Varying a minibinder against a DUF59 protein

The starting design is a 69-residue minibinder that lays its first and third helices against a DUF59 domain-containing protein from Micrococcales. All structures and binding effects described here are computed; none has been measured.

Target sequence: MTPPRTTAEPAGDERMRQLQAARDALSYVFDPELEVDLVNLGLVYGIEHDADGTIVLTLTLTTPECPLTHRIEQDIDFHLKHVVPAYRISWVWIPRWHEGLITEEGRDMLLTAGYRVSVRKFGL

Starting binder: SLREDYLDMNRRLVRRAGLEHILDRVEREFFEVAAEFPGPDEEDPRKFGKVMKKAHKKILRIIAEEKRR

The two are predicted to dock like this:
Amino acid sequence: MTPPRTTAEPAGDERMRQLQAARDALSYVFDPELEVDLVNLGLVYGIEHDADGTIVLTLTLTTPECPLTHRIEQDIDFHLKHVVPAYRISWVWIPRWHEGLITEEGRDMLLTAGYRVSVRKFGL
Amino acid sequence: SLREDYLDMNRRLVRRAGLEHILDRVEREFFEVAAEFPGPDEEDPRKFGKVMKKAHKKILRIIAEEKRR
């Protein structure tokens, strides 16, 4: 006996598409000072739908400086406004960003560019 | 334009790496990849972003190669 098909399949696929599209869009947006994308810098704390179906992008910065949020919001809007029905940005400063949140790919990008990146989180 | 902002970002990356002598090569390589999306930046933001990310990764590879010389 084959399992029954669900009537929720199209809605589930669309929700997954929207979350992936949002993550992809954030990977095209670069921190203007470090020149690495938000995903690889570990600046994306979460991407999820709220109760209304709006995508909430929970974001932080490497330092809590107001001028960078405006530029980053413009870049996000360019990449996302026509890809998902609705989104909003939730800027958070807790927990504080730290270098341990940088992905392996992001660390490689920074090291290639001549930055020093600490790995003390794995120290014994 | 946003395309010019990505080019400037990649130029700053090269300068930060101490490789100013390859800036002309980097600009040419950037435009070769950017040619994969010749239209206006706003026409397809997802494809535009994908192409710009591809160009960025290529320039990082060039920097890594130059540092090994």

On the binder's helix 1, Tyr6 and Met9 rest on target Phe30, Arg12 pairs with target Glu35, and Arg16 meets target Tyr115. Helix 3 runs from target Phe78, past Tyr28, to the target's Met109 and Thr112. Each step edits the template, meaning the best design so far, and is judged against it.

1. Arg16→Glu reverses the charge of a helix 1 residue that lies against target Tyr115 and hydrogen-bonds to it. Predicted binding is much weaker, and the template stays. The variant cannot be placed reliably, but a plausible cause is that glutamate gives up those contacts and brings a negative charge near target Glu35.

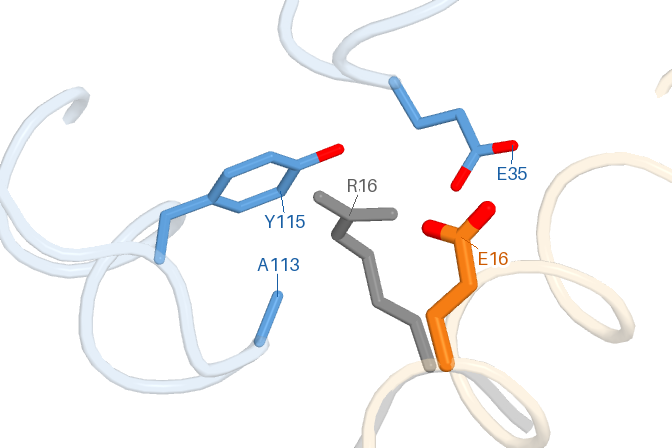
Arg16→Glu, overlaid on the earlier pose near target Glu35, Ala113 and Tyr115, with the old side chain gray, the new one orange and target residues blue. Each close-up shows one of several predicted models, with close polar atoms joined by dashes; some don't hold up in repeat predictions, and the text doesn't count them.

2. Leu2→Tyr/Gly49→Leu enlarges a helix 1 leucine resting on target Phe78 and a helix 3 glycine that grazes target Tyr28 and His79. The pair is predicted to be very damaging and is dropped. No dependable pose emerges, so crowding at either site is only a guess.

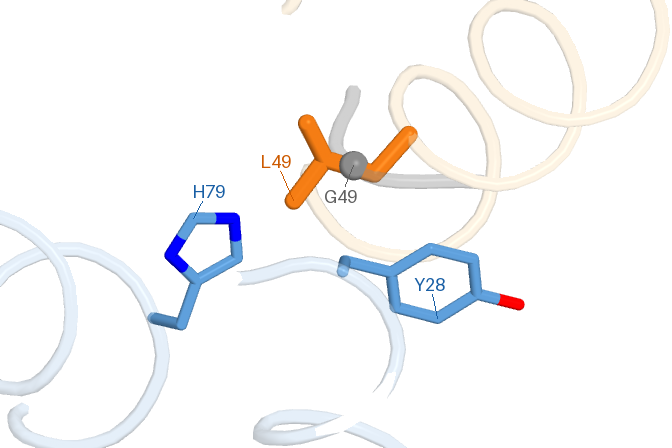
Gly49→Leu beside target Tyr28 and His79.

3. Leu13→Ile/Ala64→Lys changes a helix 1 contact with target Ala113 and a helix 3 alanine that just reaches target Thr112. This variant is expected to be a much stronger binder and becomes the template. Ile13 touches target Glu35 as well as Ala113, while Lys64 lies on target Thr112 and forms a salt bridge with target Asp108. The reshaped packing, the new charge pair or both could be responsible.

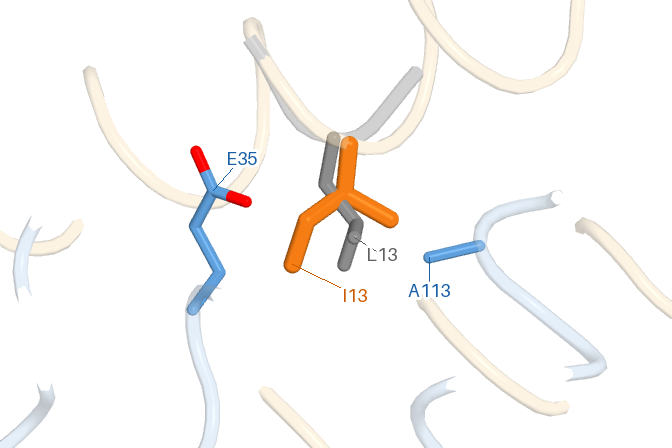
Leu13→Ile with target Glu35 and Ala113.

4. Asp5→Gln/His56→Leu replaces a helix 1 aspartate paired with target Arg71 and a helix 3 histidine lying on target Phe30 and Met109. Predicted binding is about the same, so neither edit is kept. Gln5 hardly reaches the arginine, Leu56 retains only the phenylalanine contact, and binder Lys57 loses its salt bridge to target Glu105. Those charge pairs seem dispensable in this setting.

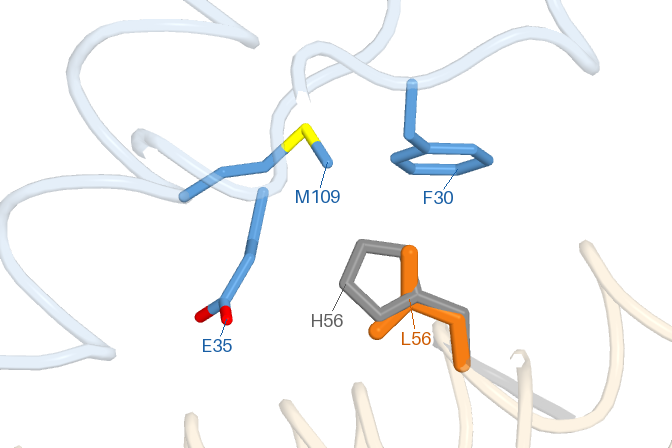
His56→Leu among target Phe30, Glu35 and Met109.

5. Ala17→Val/Gly49→Asp alters two light contacts: the helix 1 alanine skims target Thr112 and Ala113, and the glycine skims target Tyr28 and His79. Predicted binding is weaker, and the template is unchanged. Val17 settles on target Ala113, and Asp49 presses on target Tyr28 and hydrogen-bonds to His79. However, binder Phe48 leaves target Phe78 and binder His56 leaves target Met109, so the new contacts may come at the expense of existing ones.

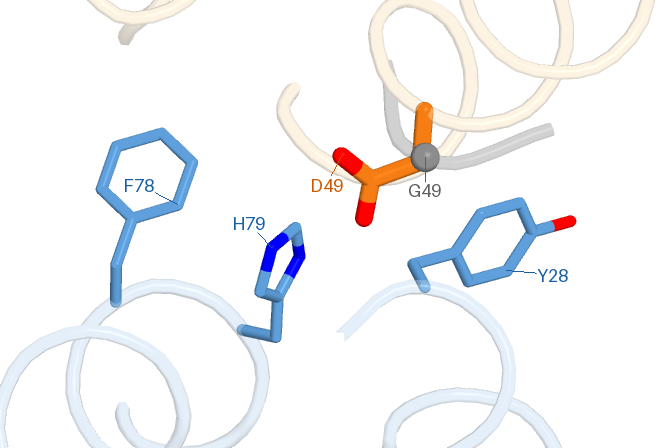
Gly49→Asp near target Tyr28, Phe78 and His79.

6. Ala17→Val, on its own, enlarges that same alanine beside target Thr112 and Ala113. It is predicted to be highly advantageous and joins the template. Val17 sits on target Ala113, and binder Arg16, Lys53 and His56 gain hydrogen bonds to the target backbone at Ala113, Ser27 and Glu35, respectively. Filling a small gap probably seats both helices better. The comparison also isolates Asp49 as the liability in step 5, despite its hydrogen bond.

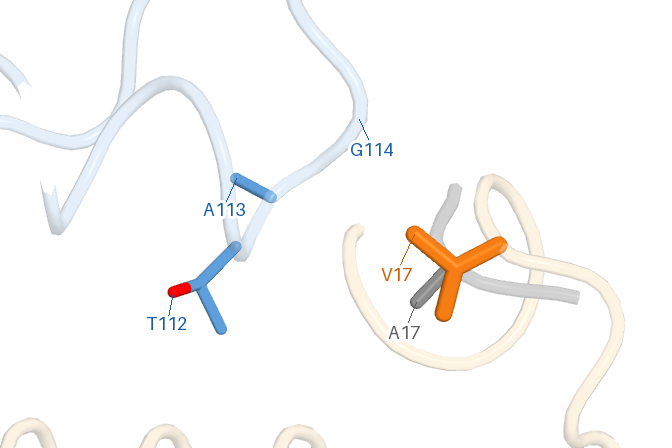
Ala17→Val with target Thr112, Ala113 and Gly114.

7. Asp5→Val/Arg46→Glu swaps out the partner of target Arg71 and a helix 3 arginine that leans on target Val83. The pair is predicted to be tolerated, with no real gain, and is not carried forward. Val5 only brushes target Arg71, and Glu46 lands near the like charge of target Asp24. Apparently neither original side chain contributes much.

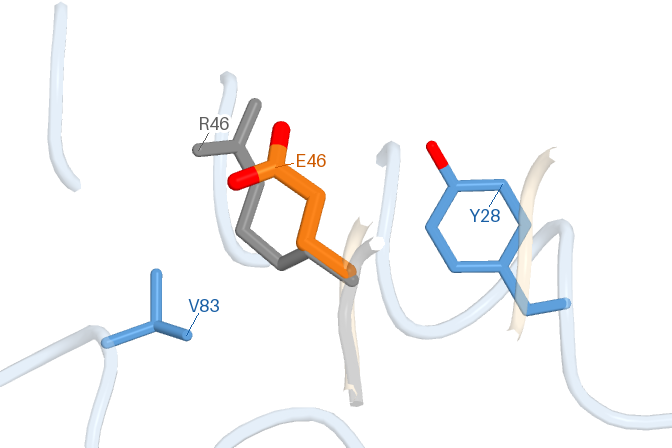
Arg46→Glu near target Tyr28 and Val83.

8. Leu2→Tyr/Gly49→Ser/Leu60→Tyr edits the leucine on target Phe78, the glycine near target Tyr28 and His79, and a helix 3 leucine on target Met109 and Thr112. The result is expected to be a far weaker binder and is discarded. Tyr2 and Ser49 add hydrogen bonds to target Asp75 and His79, respectively, and Tyr60 keeps the leucine's partners. Yet binder Pro45 and His56 lose their hydrogen bonds to the target, and binder Lys50 comes off target Tyr28. The added bulk may shift helix 3.

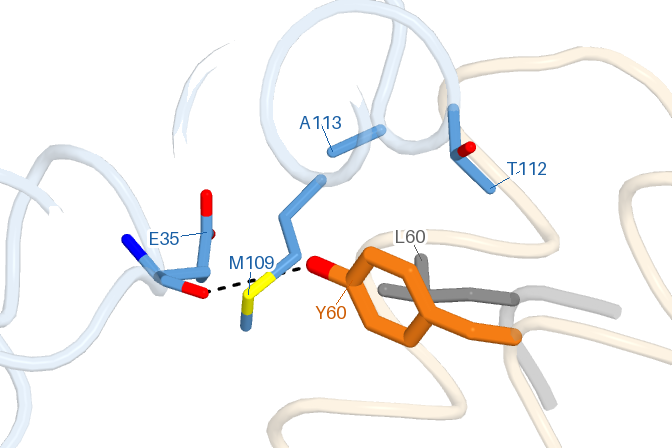
Leu60→Tyr with target Glu35, Met109, Thr112 and Ala113.

9. Met9→Tyr/Ile13→Arg changes neighbours on helix 1, where the methionine covers target Phe30 and Glu35 and the isoleucine touches target Glu35 and Ala113. Predicted binding is far weaker, so both originals stay. Tyr9 hydrogen-bonds to target Arg71 and Arg13 to the backbone of target Glu35, but binder Pro45, Lys53 and His56 all lose hydrogen bonds. Larger residues on helix 1 may be unsettling helix 3.

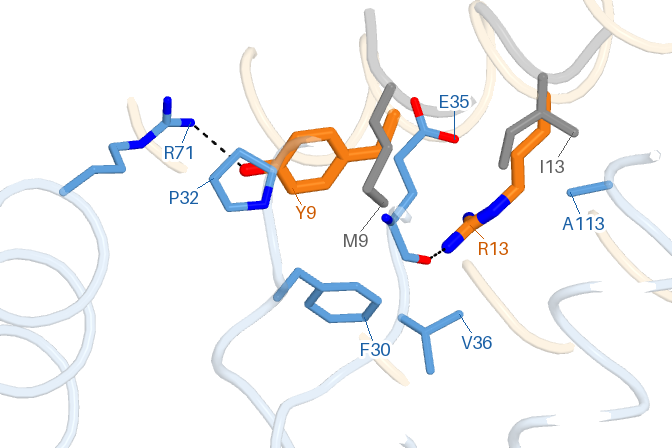
Met9→Tyr/Ile13→Arg amid target Phe30, Pro32, Glu35, Arg71 and Ala113.

10. Asp5→Glu lengthens the acid paired with target Arg71 by one carbon. Predicted binding is essentially unchanged, and the template keeps aspartate. Glu5 makes the same salt bridge, so the extra reach appears to add nothing.

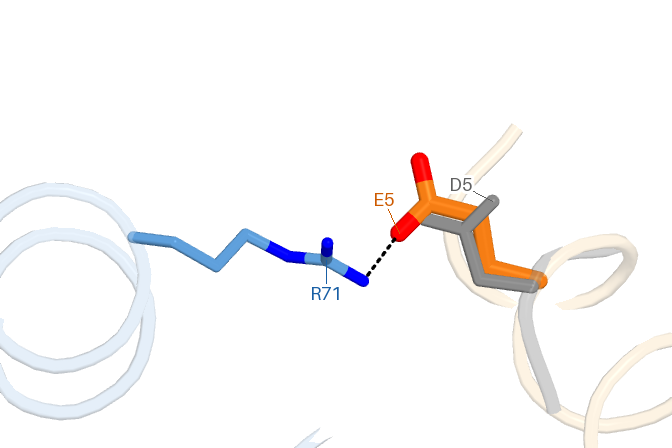
Asp5→Glu beside target Arg71.

11. Lys57→Arg exchanges one positive residue for another on helix 3, where the lysine pairs with target Glu105. The edit is predicted to be tolerated without benefit, and lysine remains. Arginine preserves the salt bridge, which suggests that either side chain serves.

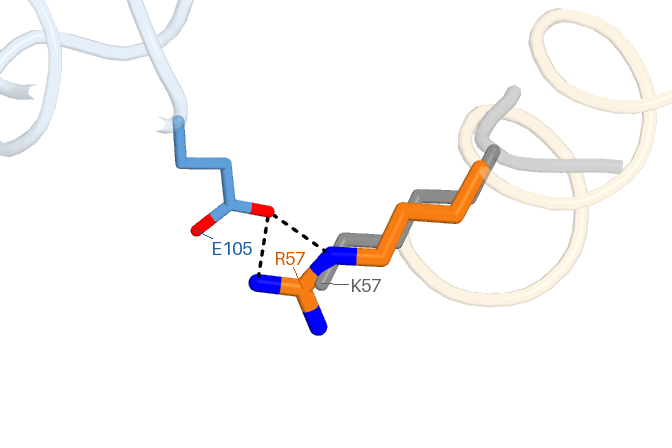
Lys57→Arg beside target Glu105.

12. Val17→Thr/Arg46→Leu/His56→Tyr edits the valine on target Ala113, the arginine on target Val83, and the histidine that touches target Phe30 and bonds to the backbone of Glu35. Predicted binding is stronger, and all three enter the template. Thr17 keeps the valine's contact, while Leu46 nestles among target Ala21, Ala25, Tyr28 and Val83. Tyr56 preserves the histidine's interactions and adds target Met109. Broader nonpolar packing is the likely benefit, though no single edit can be credited.

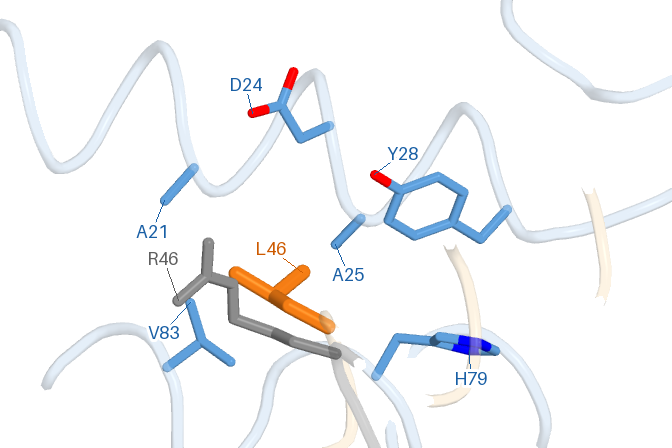
Arg46→Leu among target Ala21, Asp24, Ala25, Tyr28, His79 and Val83.

13. Met9→Val/Lys50→Ile/Tyr56→Val replaces two residues that share target Phe30 and Glu35, plus a helix 3 lysine lying on target Tyr28. The combination is predicted to be severely damaging and is rejected. There is no trustworthy pose to explain why. The valines may be too short to cover target Phe30, and three side chains that branch close to the backbone may strain the helices.

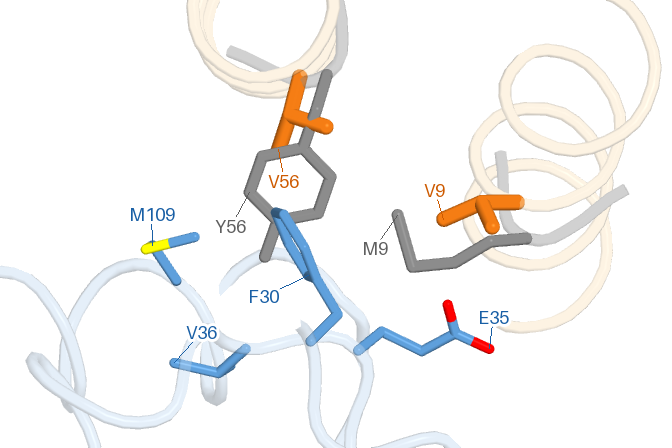
Met9→Val/Tyr56→Val with target Phe30, Glu35, Val36 and Met109.

14. Arg16→Gln/Gly49→Asp changes an arginine that now engages target Glu35, Ala113 and Tyr115, along with the glycine near target Tyr28 and His79. Predicted binding is much weaker, leaving the template as it is. Gln16 lacks the salt bridge to target Glu35 and the hydrogen bond to Tyr115. Asp49 bonds to target His79, while binder Leu2 and Tyr6 lose contacts. Since aspartate already looks unfavorable here, the glutamine's share of the loss is uncertain.

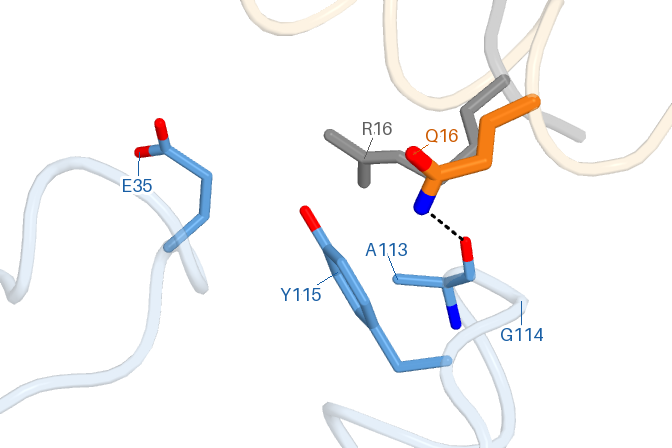
Arg16→Gln near target Glu35, Ala113, Gly114 and Tyr115.

15. Arg12→Val replaces the other helix 1 arginine paired with target Glu35. This variant is expected to be a much weaker binder, so arginine stays. Val12 makes no lasting contact, binder Leu2 leaves target Phe78, and binder Tyr6 loses its hold on target Tyr28 and Phe30. The salt bridge probably helps anchor the first part of the helix.

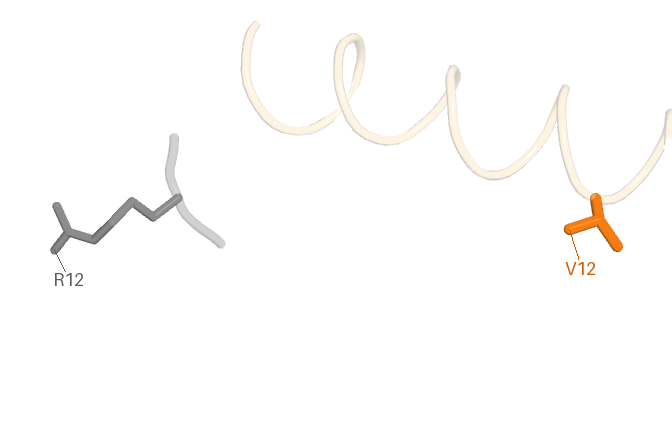
Arg12→Val, with the old binder overlaid on the new pose and no target residue near enough to draw.

16. Leu46→Ser/Tyr56→Phe edits the leucine among target Ala21, Ala25, Tyr28 and Val83, and the tyrosine contacting target Phe30, Met109 and the Glu35 backbone. Predicted binding is far weaker, and neither edit is adopted. Ser46 merely grazes target Tyr28, and Phe56 keeps the ring contacts but has no hydroxyl for the hydrogen bond. Either loss could matter.

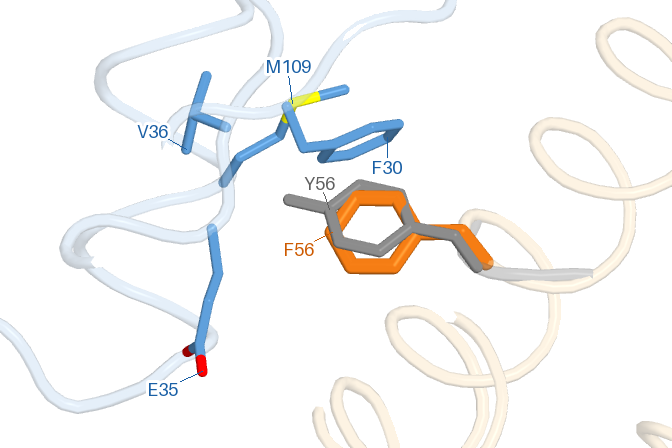
Tyr56→Phe with target Phe30, Glu35, Val36 and Met109.

17. Glu42→Tyr/Pro45→Trp/Ile63→Tyr changes a loop glutamate at the edge of target Phe78 and two helix 3 residues: the proline on target Phe78 and His79, and the isoleucine on target Thr112. The set is predicted to be highly damaging and is not kept. No reliable pose is available, although three large rings may simply not fit.

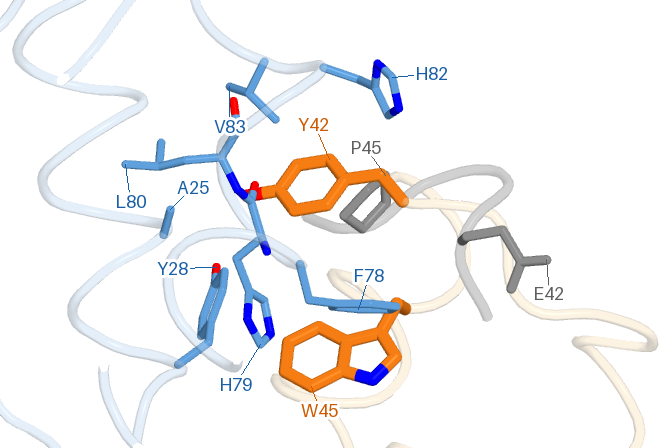
Glu42→Tyr/Pro45→Trp, overlaid on the earlier pose near target Tyr28, Phe78, His79, His82 and Val83.

The best design is the template from step 12, which carries Leu13→Ile/Ala17→Thr/Arg46→Leu/His56→Tyr/Ala64→Lys relative to the start. Its predicted binding is far stronger than the starting design's, and its interface is modelled with confidence.

Final binder: SLREDYLDMNRRIVRRTGLEHILDRVEREFFEVAAEFPGPDEEDPLKFGKVMKKAYKKILRIIKEEKRR

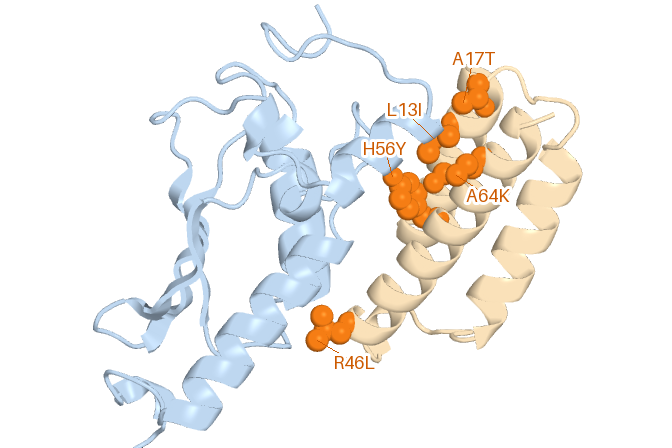
The whole final complex, with the target pale blue, the binder pale orange and side chains that differ from the start as orange spheres.

On the binder's helix 1, the predictions favor arginines at 12 and 16, both facing target Glu35, and a small branched residue at 17 against target Ala113. These preferences each have support from a single edit, with valine tested alone at 17 and threonine only in combination. Methionine at 9 and isoleucine at 13 complete that face, while position 5 is permissive.

On helix 3, where the evidence comes mostly from combined edits, the predictions favor leucine at 46 in the nonpolar patch by target Val83, and tyrosine at 56 to cover target Phe30 and bond to the Glu35 backbone. They also favor lysine at 64 opposite target Asp108, and accept lysine or arginine at 57. They argue against removing either helix 1 arginine that faces target Glu35, giving binder Gly49 a side chain, or loading the interface with several bulky residues at once, even when doing so adds a hydrogen bond.